# Designing a minibinder against a PemK/MazF family toxin

The target is a bacterial type II toxin-antitoxin system toxin of the PemK/MazF family.

Target sequence: MPITFHPRRGSILICDFDTGFQPPEMIKVRPVVVVSPRRRSGPGLCTVVPLSSVEPDPIELYHHRLSPVAYPPARGPIWAKCDMAATVSFARLDRIKVKLPNGQRQYLVYTMPVDDMTAIDSCLRIALGL

Starting binder sequence: QTDYSSFKNPAARRVAQKAGKLQVKGKDEEIFAIFRAMSVSELLTLKASLEAFEGGSQDRGQADDLVAMIDHVLDEKARAQ

In silico complex, binder last:
């Protein structure tokens, strides 16, 4: 179920990039981090950065390798690709769903650690020429 | 599931526990229905309790998402006036 509330900055969510996006834009369903501030009102948009297990080649200054604890579902290194920042509607966003040992699924909330968010801020400034 | 037993206000505690159960099941529409039935004063009390809540990263994040849902409802009520 897509979210219907304004997510906090630093929220880690699943984003559906399948419709309307074309390579080399991010496509498929990917985890993202919200990088725009939460607003009380507005058209239901926020800006996200995709998180990817594919190591950039080459690694640029606007790429950030997450700390190992930042995204617990990860099975290896994860990169925030700040050159692929996108503004999306909440309709593309859902919470991370995990399977418990008993086979039940739950929606869990993940928040990007502060140090990783600080690095992502720097990477975004570089990516956007600010 | 986050445990809100430390809340001082019994009504806020009861609502938070109920919302928390719905939250992990992804029942956001049912959570909104609960919050929409509450007064602005009750919502502000619940919000304050959630904002003051101390817990690990996962529990804090769940409480923060409930605050965001309360803010959404508060904004709806303000626009309706």
């Amino acid at each position: 179920m897509p979210i219907t509330f304004h997510p906090r900055r630093g929220s880690i969510l699943i984003c559906d990039f399948d419709t309307g996006f074309q390579p080399p834009e991010m496509i498929k369903v990917r985890p993202v981090v919200v990088v725009s501030p939460r607003r009380r009102s507005g058209p239901g948009l926020c800006t996200v950065v995709p998180l990817s297990s594919v190591e950039p080649d080459p690694i640029e200054l606007y790429h950030h390798r997450l700390s190992p604890v930042a995204y617990p579902p990860a099975r290896g290194p994860i990169w925030a690709k700040c050159d692929m920042a996108a503004t999306v509607s909440f309709a593309r966003l859902d919470r991370i769903k995990v399977k418990l040992p008993n086979g039940q699924r739950q929606y869990l909330v993940y928040t990007m650690p502060v140090d990783d968010m600080t690095a992502i801020d720097s990477c975004l400034r570089i990516a956007l020429g600010l | 599931q986050t445990d809100y037993s430390s809340f001082k206000n019994p009504a806020a505690r009861r609502v938070a526990q109920k919302a928390g159960k719905l939250q992990v099941k992804g029942k956001d529409e049912e959570i909104f229905a609960i919050f929409r039935a509450m007064s602005v004063s009750e919502l502000l009390t619940l919000k304050a309790s959630l904002e003051a809540f101390e817990g690990g990263s996962q529990d804090r994040g769940q409480a923060d998402d409930l605050v965001a849902m309360i803010d959404h409802v508060l904004d709806e009520k303000a626009r309706a006036q």

All structures and outcomes here are computed predictions, and none has been checked by experiment.

## Carboxylates and the target's loops

What happens when the binder takes three mutations: aspartate 28 to alanine, histidine 72 to phenylalanine and aspartate 75 to alanine? Asp28, in helix 2, forms a salt bridge with target Arg95. In helix 4, His72 grazes target Thr4, and Asp75 grazes target Arg40 and Ser41.

Prediction: The modelled interface deteriorates sharply, and the mutant cannot be placed reliably. Losing the salt bridge may contribute, though the mutations cannot be separated. The starting sequence remains the working design.

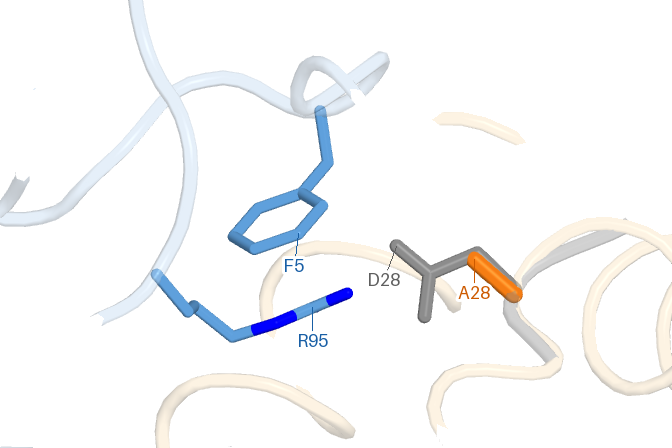
Aspartate 28 to alanine, laid onto the earlier pose near target Phe5 and Arg95, with the old side chain gray, the new one orange and target residues blue. The close-ups each come from a single predicted structure, whose polar contacts are dashed; the description keeps to bonds found in a majority of the models.

Does phenylalanine 7 to leucine matter? This binder loop residue has no lasting contact with the target.

Prediction: The mutation is predicted to be harmless, but brings no gain and is not kept. Leu7 also makes no lasting contact, which probably explains the result, although binder Gln58 stops resting against target Val109.

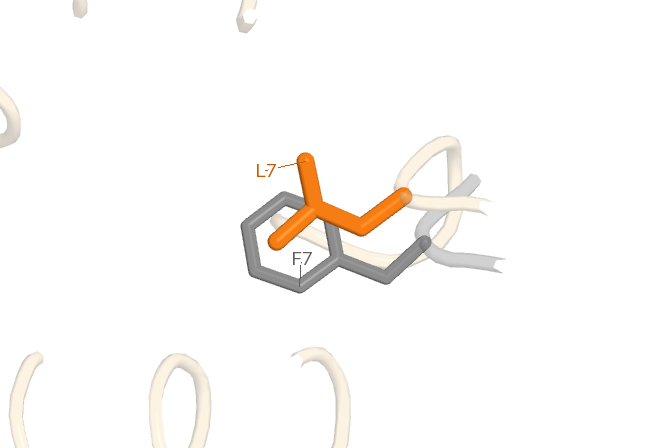
Phenylalanine 7 to leucine, with no target residue near enough to draw.

What about aspartate 65 to proline? Asp65, in binder helix 4, lies against target Phe5.

Prediction: The modelled interface improves greatly, and this becomes the working design. Pro65 touches both Phe5 and Val109 of the target. Binder Ser57 gains hydrogen bonds to the backbone of target Thr111, and Asp28 settles against target Thr4, while binder Gln58 and Gln62 lose their packing with target Val109. Proline often strains a helix, but here its ring plausibly suits the hydrophobic patch and helps reseat helix 4.

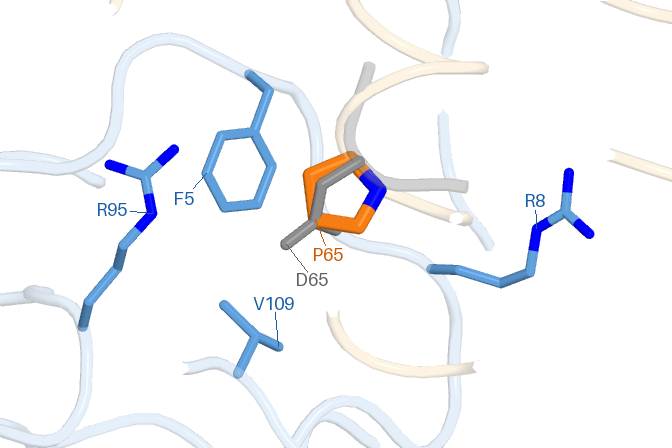
Aspartate 65 to proline, beside target Phe5, Arg8, Arg95 and Val109.

## Helix 1 and the strand around target Tyr107

How does glutamine 17 to asparagine fare? Gln17, in binder helix 1, has no regular partner on the target.

Prediction: The modelled interface is essentially unchanged, and Gln17 stays. The shorter amide finds no partner either, so there is probably little to gain or lose.

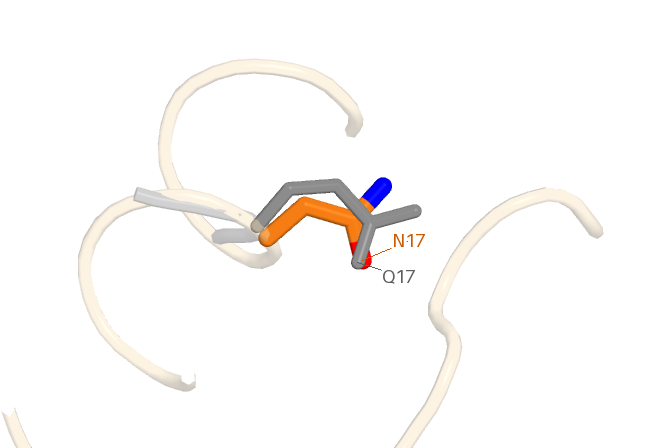
Glutamine 17 to asparagine, with no target residue in drawing range.

What follows from lysine 25 to serine, at a helix 1 position that only brushes target Tyr107?

Prediction: This is an equivalent predicted binder and is not carried forward. Ser25 brushes the same tyrosine, suggesting that lysine's length and charge add little.

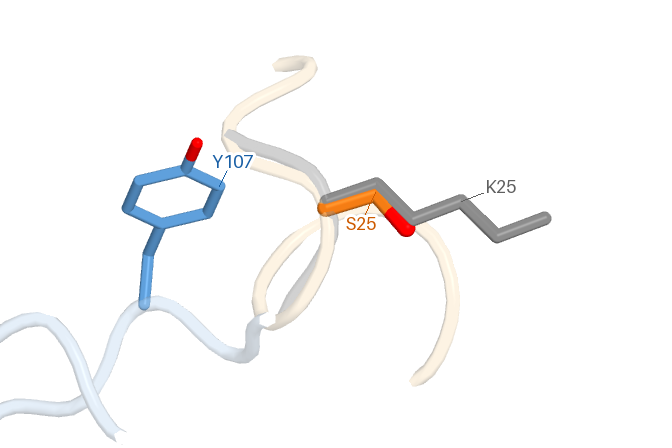
Lysine 25 to serine, next to target Tyr107.

What if lysine 25 to tyrosine comes with aspartate 28 to glutamate and methionine 69 to phenylalanine? Lys25 skims target Tyr107, Asp28 hydrogen-bonds to target Thr4 and pairs with target Arg95, and Met69 in helix 4 rests on target Phe5.

Prediction: The mutant is a much poorer predicted binder and is dropped. Tyr25 hydrogen-bonds to target Gln106, and Glu28 keeps the salt bridge while touching target Met1, but Phe69 leaves target Phe5 and merely grazes Thr4. The binder shifts, and its Ser57 loses the bonds to target Thr111. These losses seem to outweigh the new contacts.

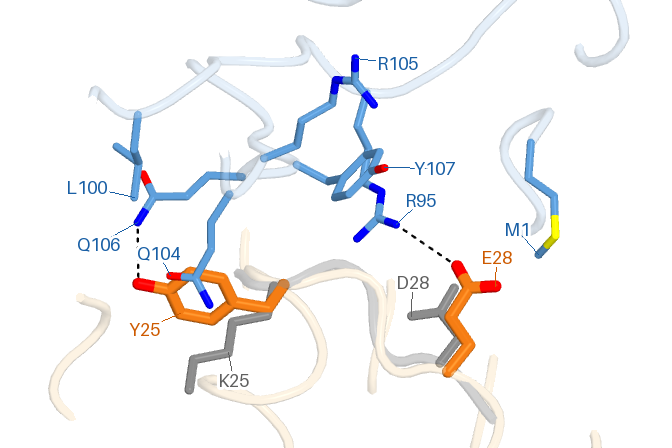
Aspartate 28 to glutamate and lysine 25 to tyrosine near target Met1, Arg95, Gln106 and Tyr107, with the old binder laid onto the new pose.

## Helix 4, the target's arginines and the interface rim

How does helix 4 respond to glutamine 58 to tryptophan, aspartate 64 to phenylalanine and alanine 68 to tryptophan? Gln58 lies against target Leu108 and Tyr110, Asp64 forms a salt bridge with target Arg8, and Ala68 touches target Arg38.

Prediction: The set is predicted to be very harmful and is discarded. Trp58 and Phe64 make no lasting contacts, while Trp68 spreads over target Phe5, Pro7, Arg8, Ser11 and Val109 in a shifted pose. Binder Phe32 and His72 also reach target Phe5, but the added packing apparently cannot replace the lost salt bridge and strand contacts.

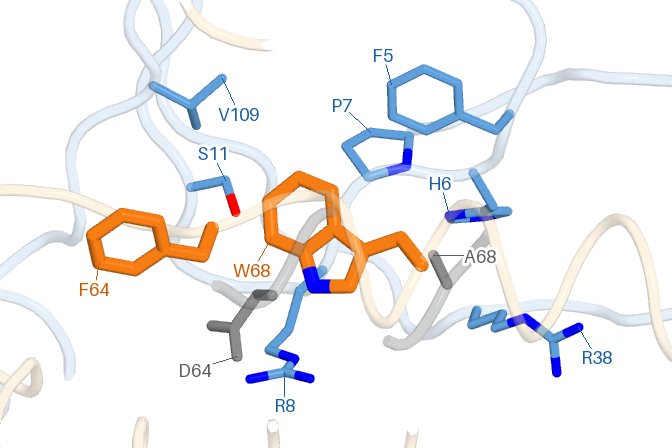
Alanine 68 to tryptophan and aspartate 64 to phenylalanine, among target Phe5, Pro7, Arg8, Arg38 and Val109.

What is the effect of arginine 60 to glutamine, aspartate 64 to serine and leucine 74 to valine, all in helix 4? Arg60 leans on target Thr111, Asp64 pairs with target Arg8, and Leu74 just reaches target Arg40.

Prediction: The modelled interface deteriorates severely, so the working design stands. No dependable pose emerges. Serine cannot form the salt bridge, which is one possible cause, but the other mutations may share the blame.

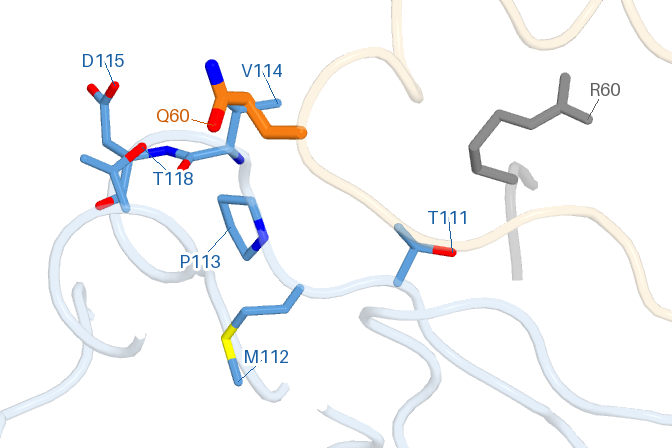
Arginine 60 to glutamine, laid onto the earlier pose near target Thr111, Met112 and Pro113.

What comes of phenylalanine 7 to methionine, valine 24 to aspartate and valine 67 to isoleucine? Phe7 has no stable contact, and Val67 in helix 4 skims target Arg8 and Arg38. Val24 in helix 1 touches target Gln106 and shares a backbone hydrogen bond with target Tyr107.

Prediction: A far poorer predicted binder results, and it is set aside. Asp24 keeps both contacts and adds a hydrogen bond to target Gln106, Met7 stays unengaged, and Ile67 skims target Arg8. However, binder Ser57 loses its bonds to target Thr111, and Gln58 trades target Leu108 for Pro72. The damage may therefore be indirect.

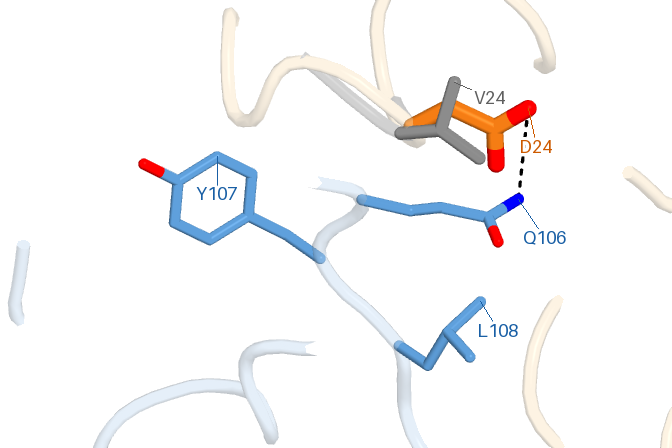
Valine 24 to aspartate, alongside target Gln106, Tyr107 and Leu108.

Does glutamate 51 to aspartate make a difference? Glu51, in binder helix 3, makes only glancing contact with target Arg8.

Prediction: The modelled interface holds level, and Glu51 is retained. Asp51 keeps the charge and the glancing contact, which may be why little changes, even though binder Met69 comes away from target Phe5.

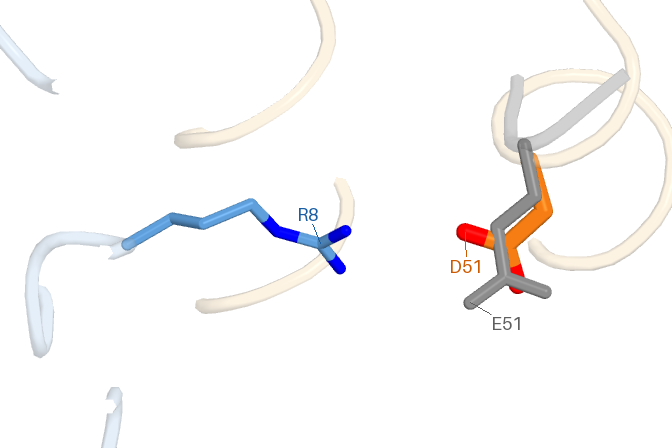
Glutamate 51 to aspartate, near target Arg8.

How do arginine 60 to phenylalanine, proline 65 to tyrosine and aspartate 71 to tryptophan fare together? Along helix 4, Arg60 touches target Thr111, Pro65 covers target Phe5 and Val109, and Asp71 forms salt bridges with target Arg38 and Arg40.

Prediction: They are predicted to be strongly harmful and are not kept. Phe60 touches target Arg8 and Thr111, and Tyr65 retains proline's partners while hydrogen-bonding to target Arg95. Trp71 lies against target Arg38 and Arg40 but cannot balance their charge. That loss may matter, as may the separation of binder Asp28 from target Thr4.

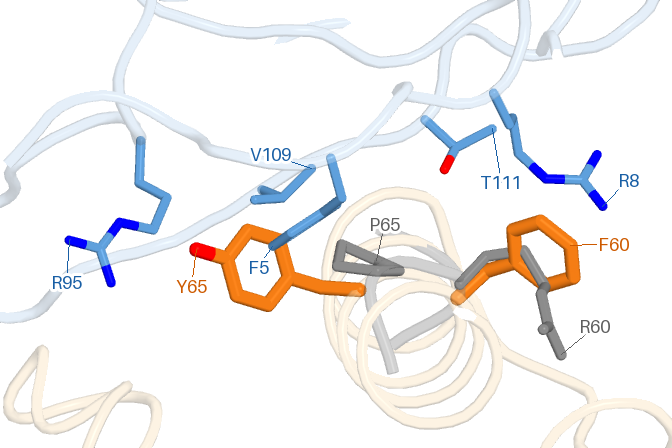
Proline 65 to tyrosine and arginine 60 to phenylalanine, with target Phe5, Arg8, Arg95, Val109 and Thr111.

What about glutamine 1 to valine, glutamine 23 to tyrosine and arginine 60 to lysine? The binder's terminal Gln1 brushes target Gln106, Gln23 in helix 1 brushes target Arg95 and Tyr107, and Arg60 rests on target Thr111.

Prediction: The mutant is rejected as a much poorer predicted binder. Its placement is too uncertain for contacts to explain why. Preserving the positive charge at position 60 is not enough to protect this combination.

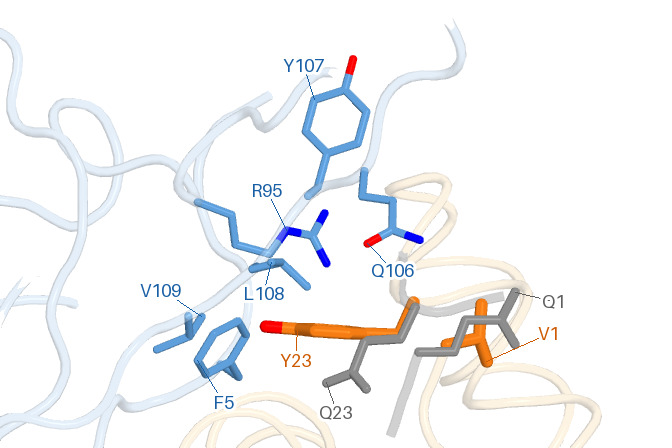
Glutamine 23 to tyrosine and glutamine 1 to valine, near target Arg95, Gln106 and Tyr107.

## The strand around target Val109 and the neighbouring loops

What results from glutamine 1 to methionine, aspartate 28 to proline and glutamine 62 to leucine? Gln1 grazes target Gln106, and Asp28 engages target Thr4 and Arg95. Gln62 in helix 4 touches target Leu108 and hydrogen-bonds to the backbone of target Val109.

Prediction: The modelled interface deteriorates drastically, with no trustworthy pose, and the mutant is dropped. Proline has no carboxylate and leucine no side-chain amide, so lost polar contacts are a reasonable suspect.

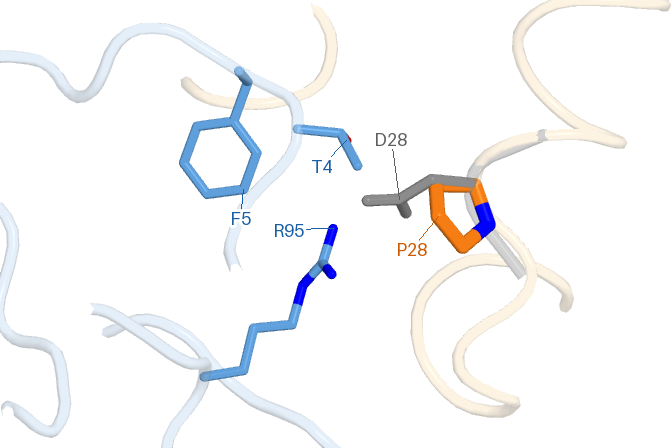
Aspartate 28 to proline, laid onto the earlier pose beside target Thr4, Phe5 and Arg95.

How does the binder take lysine 25 to arginine, glutamate 51 to leucine and arginine 60 to phenylalanine? Lys25 lightly touches target Tyr107, Glu51 skims target Arg8, and Arg60 lies against target Thr111.

Prediction: This discarded trio is predicted to be very harmful, and no pose is reliable. Every mutant replacing Arg60 has fared badly, which hints that it matters, but none changes it alone.

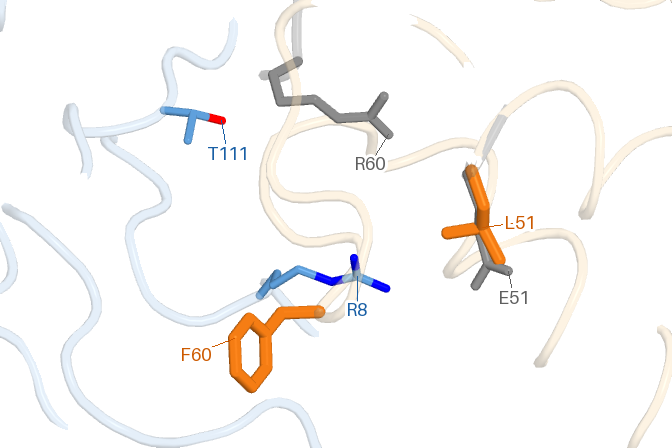
Arginine 60 to phenylalanine and glutamate 51 to leucine, laid onto the earlier pose with target Arg8 and Thr111.

What does glycine 61 to asparagine do? The backbone of Gly61, in binder helix 4, hydrogen-bonds to target Thr111.

Prediction: This single mutation makes a far poorer predicted binder, so glycine stays. The mutant has no convincing placement. The helix probably approaches the target strand too closely to accommodate the side chain.

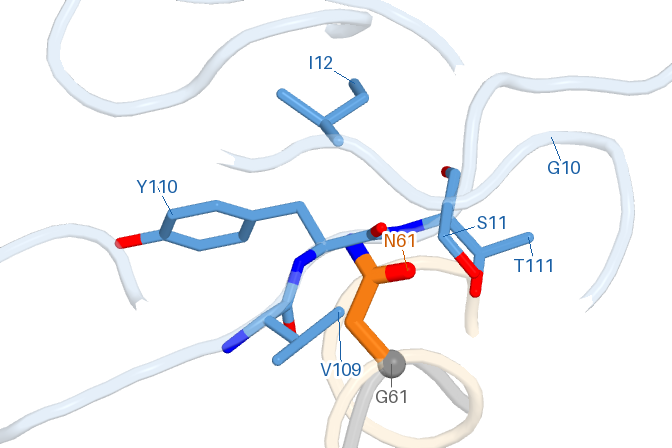
Glycine 61 to asparagine, laid onto the earlier pose near target Ser11, Val109, Tyr110 and Thr111.

And glutamine 62 to tryptophan? Binder Gln62 sits against target Leu108 and bonds to the backbone of target Val109.

Prediction: The modelled interface deteriorates markedly, and the mutation is left behind. Trp62 only grazes target Val109, and binder Gln58 loses target Leu108, although Gln23 gains a hydrogen bond to target Arg95. The bulky ring seems unable to reproduce glutamine's fit along the strand.

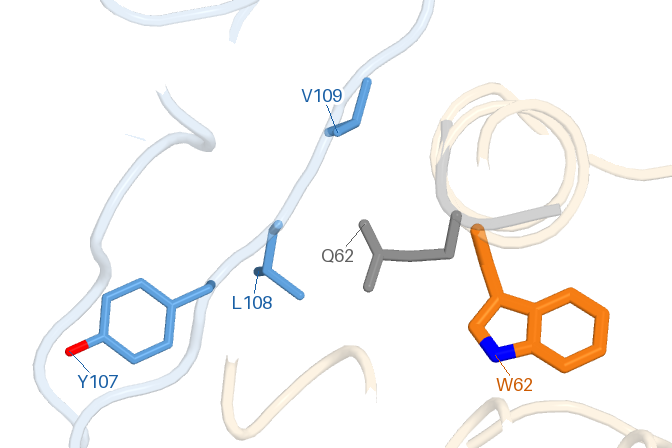
Glutamine 62 to tryptophan, beside target Tyr107, Leu108 and Val109.

What happens with phenylalanine 7 to leucine, proline 65 to glutamate and alanine 78 to glutamate? Pro65 covers target Phe5 and Val109, while neither Phe7 nor Ala78, late in helix 4, has a lasting contact.

Prediction: The combination is predicted to be helpful and becomes the working design. Glu65 keeps proline's partners and adds a salt bridge with target Arg95, while Glu78 pairs with target Arg40. Binder Glu51 now pairs with target Arg8, Phe32 meets target Phe5, and Ser57 bonds to the backbone of target Ala70, though Asp28 loses target Thr4. Leu7 remains unengaged and was neutral alone, so the glutamates are the likelier contributors, in unknown shares.

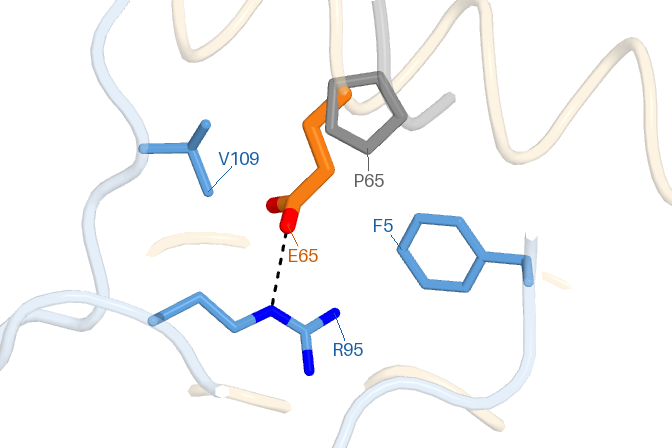
Proline 65 to glutamate, with target Phe5, Arg95 and Val109.

How does glycine 61 to aspartate fare on this design? Binder Gly61 still bonds through its backbone to target Thr111.

Prediction: The mutation is predicted to be highly harmful and is not adopted. Asp61 touches target Val109 and hydrogen-bonds to target Thr111, and binder Glu65 gains a salt bridge with target Arg8. Yet Glu51 loses its own bridge to that arginine, and Ser57 loses bonds to the backbones of target Ala70 and Thr111. As with asparagine, a side chain here probably disturbs the close fit.

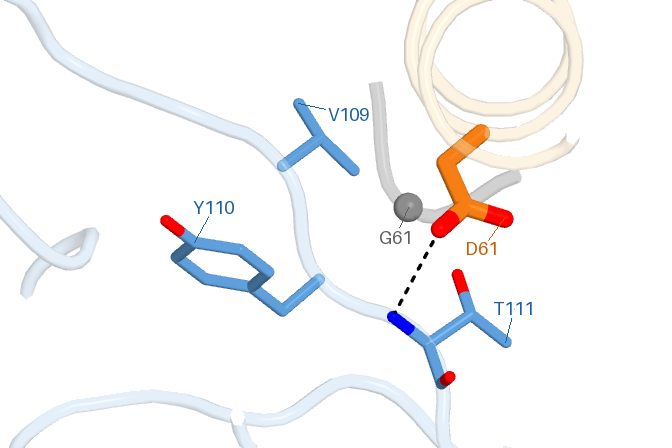
Glycine 61 to aspartate, against target Val109, Tyr110 and Thr111.

## The whole interface

The best design carries phenylalanine 7 to leucine, aspartate 65 to glutamate (by way of proline) and alanine 78 to glutamate. It is a far better predicted binder than the start, with a confidently modelled interface.

Final binder sequence: QTDYSSLKNPAARRVAQKAGKLQVKGKDEEIFAIFRAMSVSELLTLKASLEAFEGGSQDRGQADELVAMIDHVLDEKERAQ

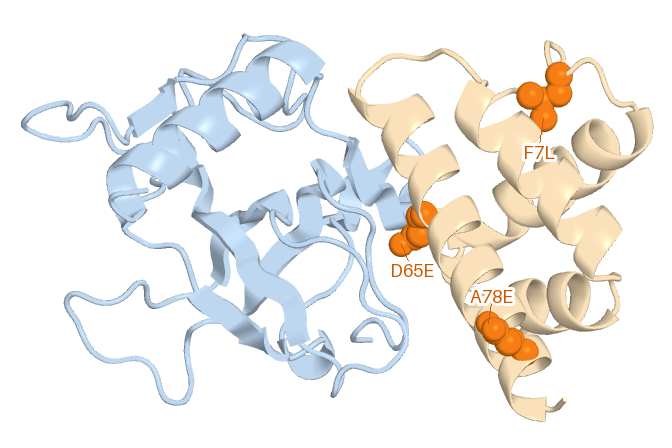
The final complex, with the target pale blue, the binder pale orange and side chains that differ from the start as orange spheres.

The predictions favor a binder whose helix 4 fits closely against the target strand from Leu108 to Thr111. Binder Ser57 and Gln62 supply hydrogen bonds to its backbone, Gln58 and Arg60 add packing, and Gly61 appears to leave room. Single mutations give the clearest support for keeping Gly61 and Gln62. Further along, binder Val24 makes a backbone bond with target Tyr107.

They also favor acidic side chains facing the target's arginines: binder Asp28 and Glu65 for Arg95, Glu51 and Asp64 for Arg8, and Asp71, Asp75 and Glu78 for the Arg38 and Arg40 pair. This evidence comes mostly from combined mutations. Position 65 does well with proline or glutamate, both of which reach target Phe5 and Val109, while binder Phe32, Ala68, Met69 and His72 complete the packing around that phenylalanine.

The predictions argue against asparagine or aspartate at position 61, bulky aromatics crowded onto helix 4, and the removal of paired carboxylates. New contacts at a mutated site need to be weighed against those lost elsewhere, especially along the target strand.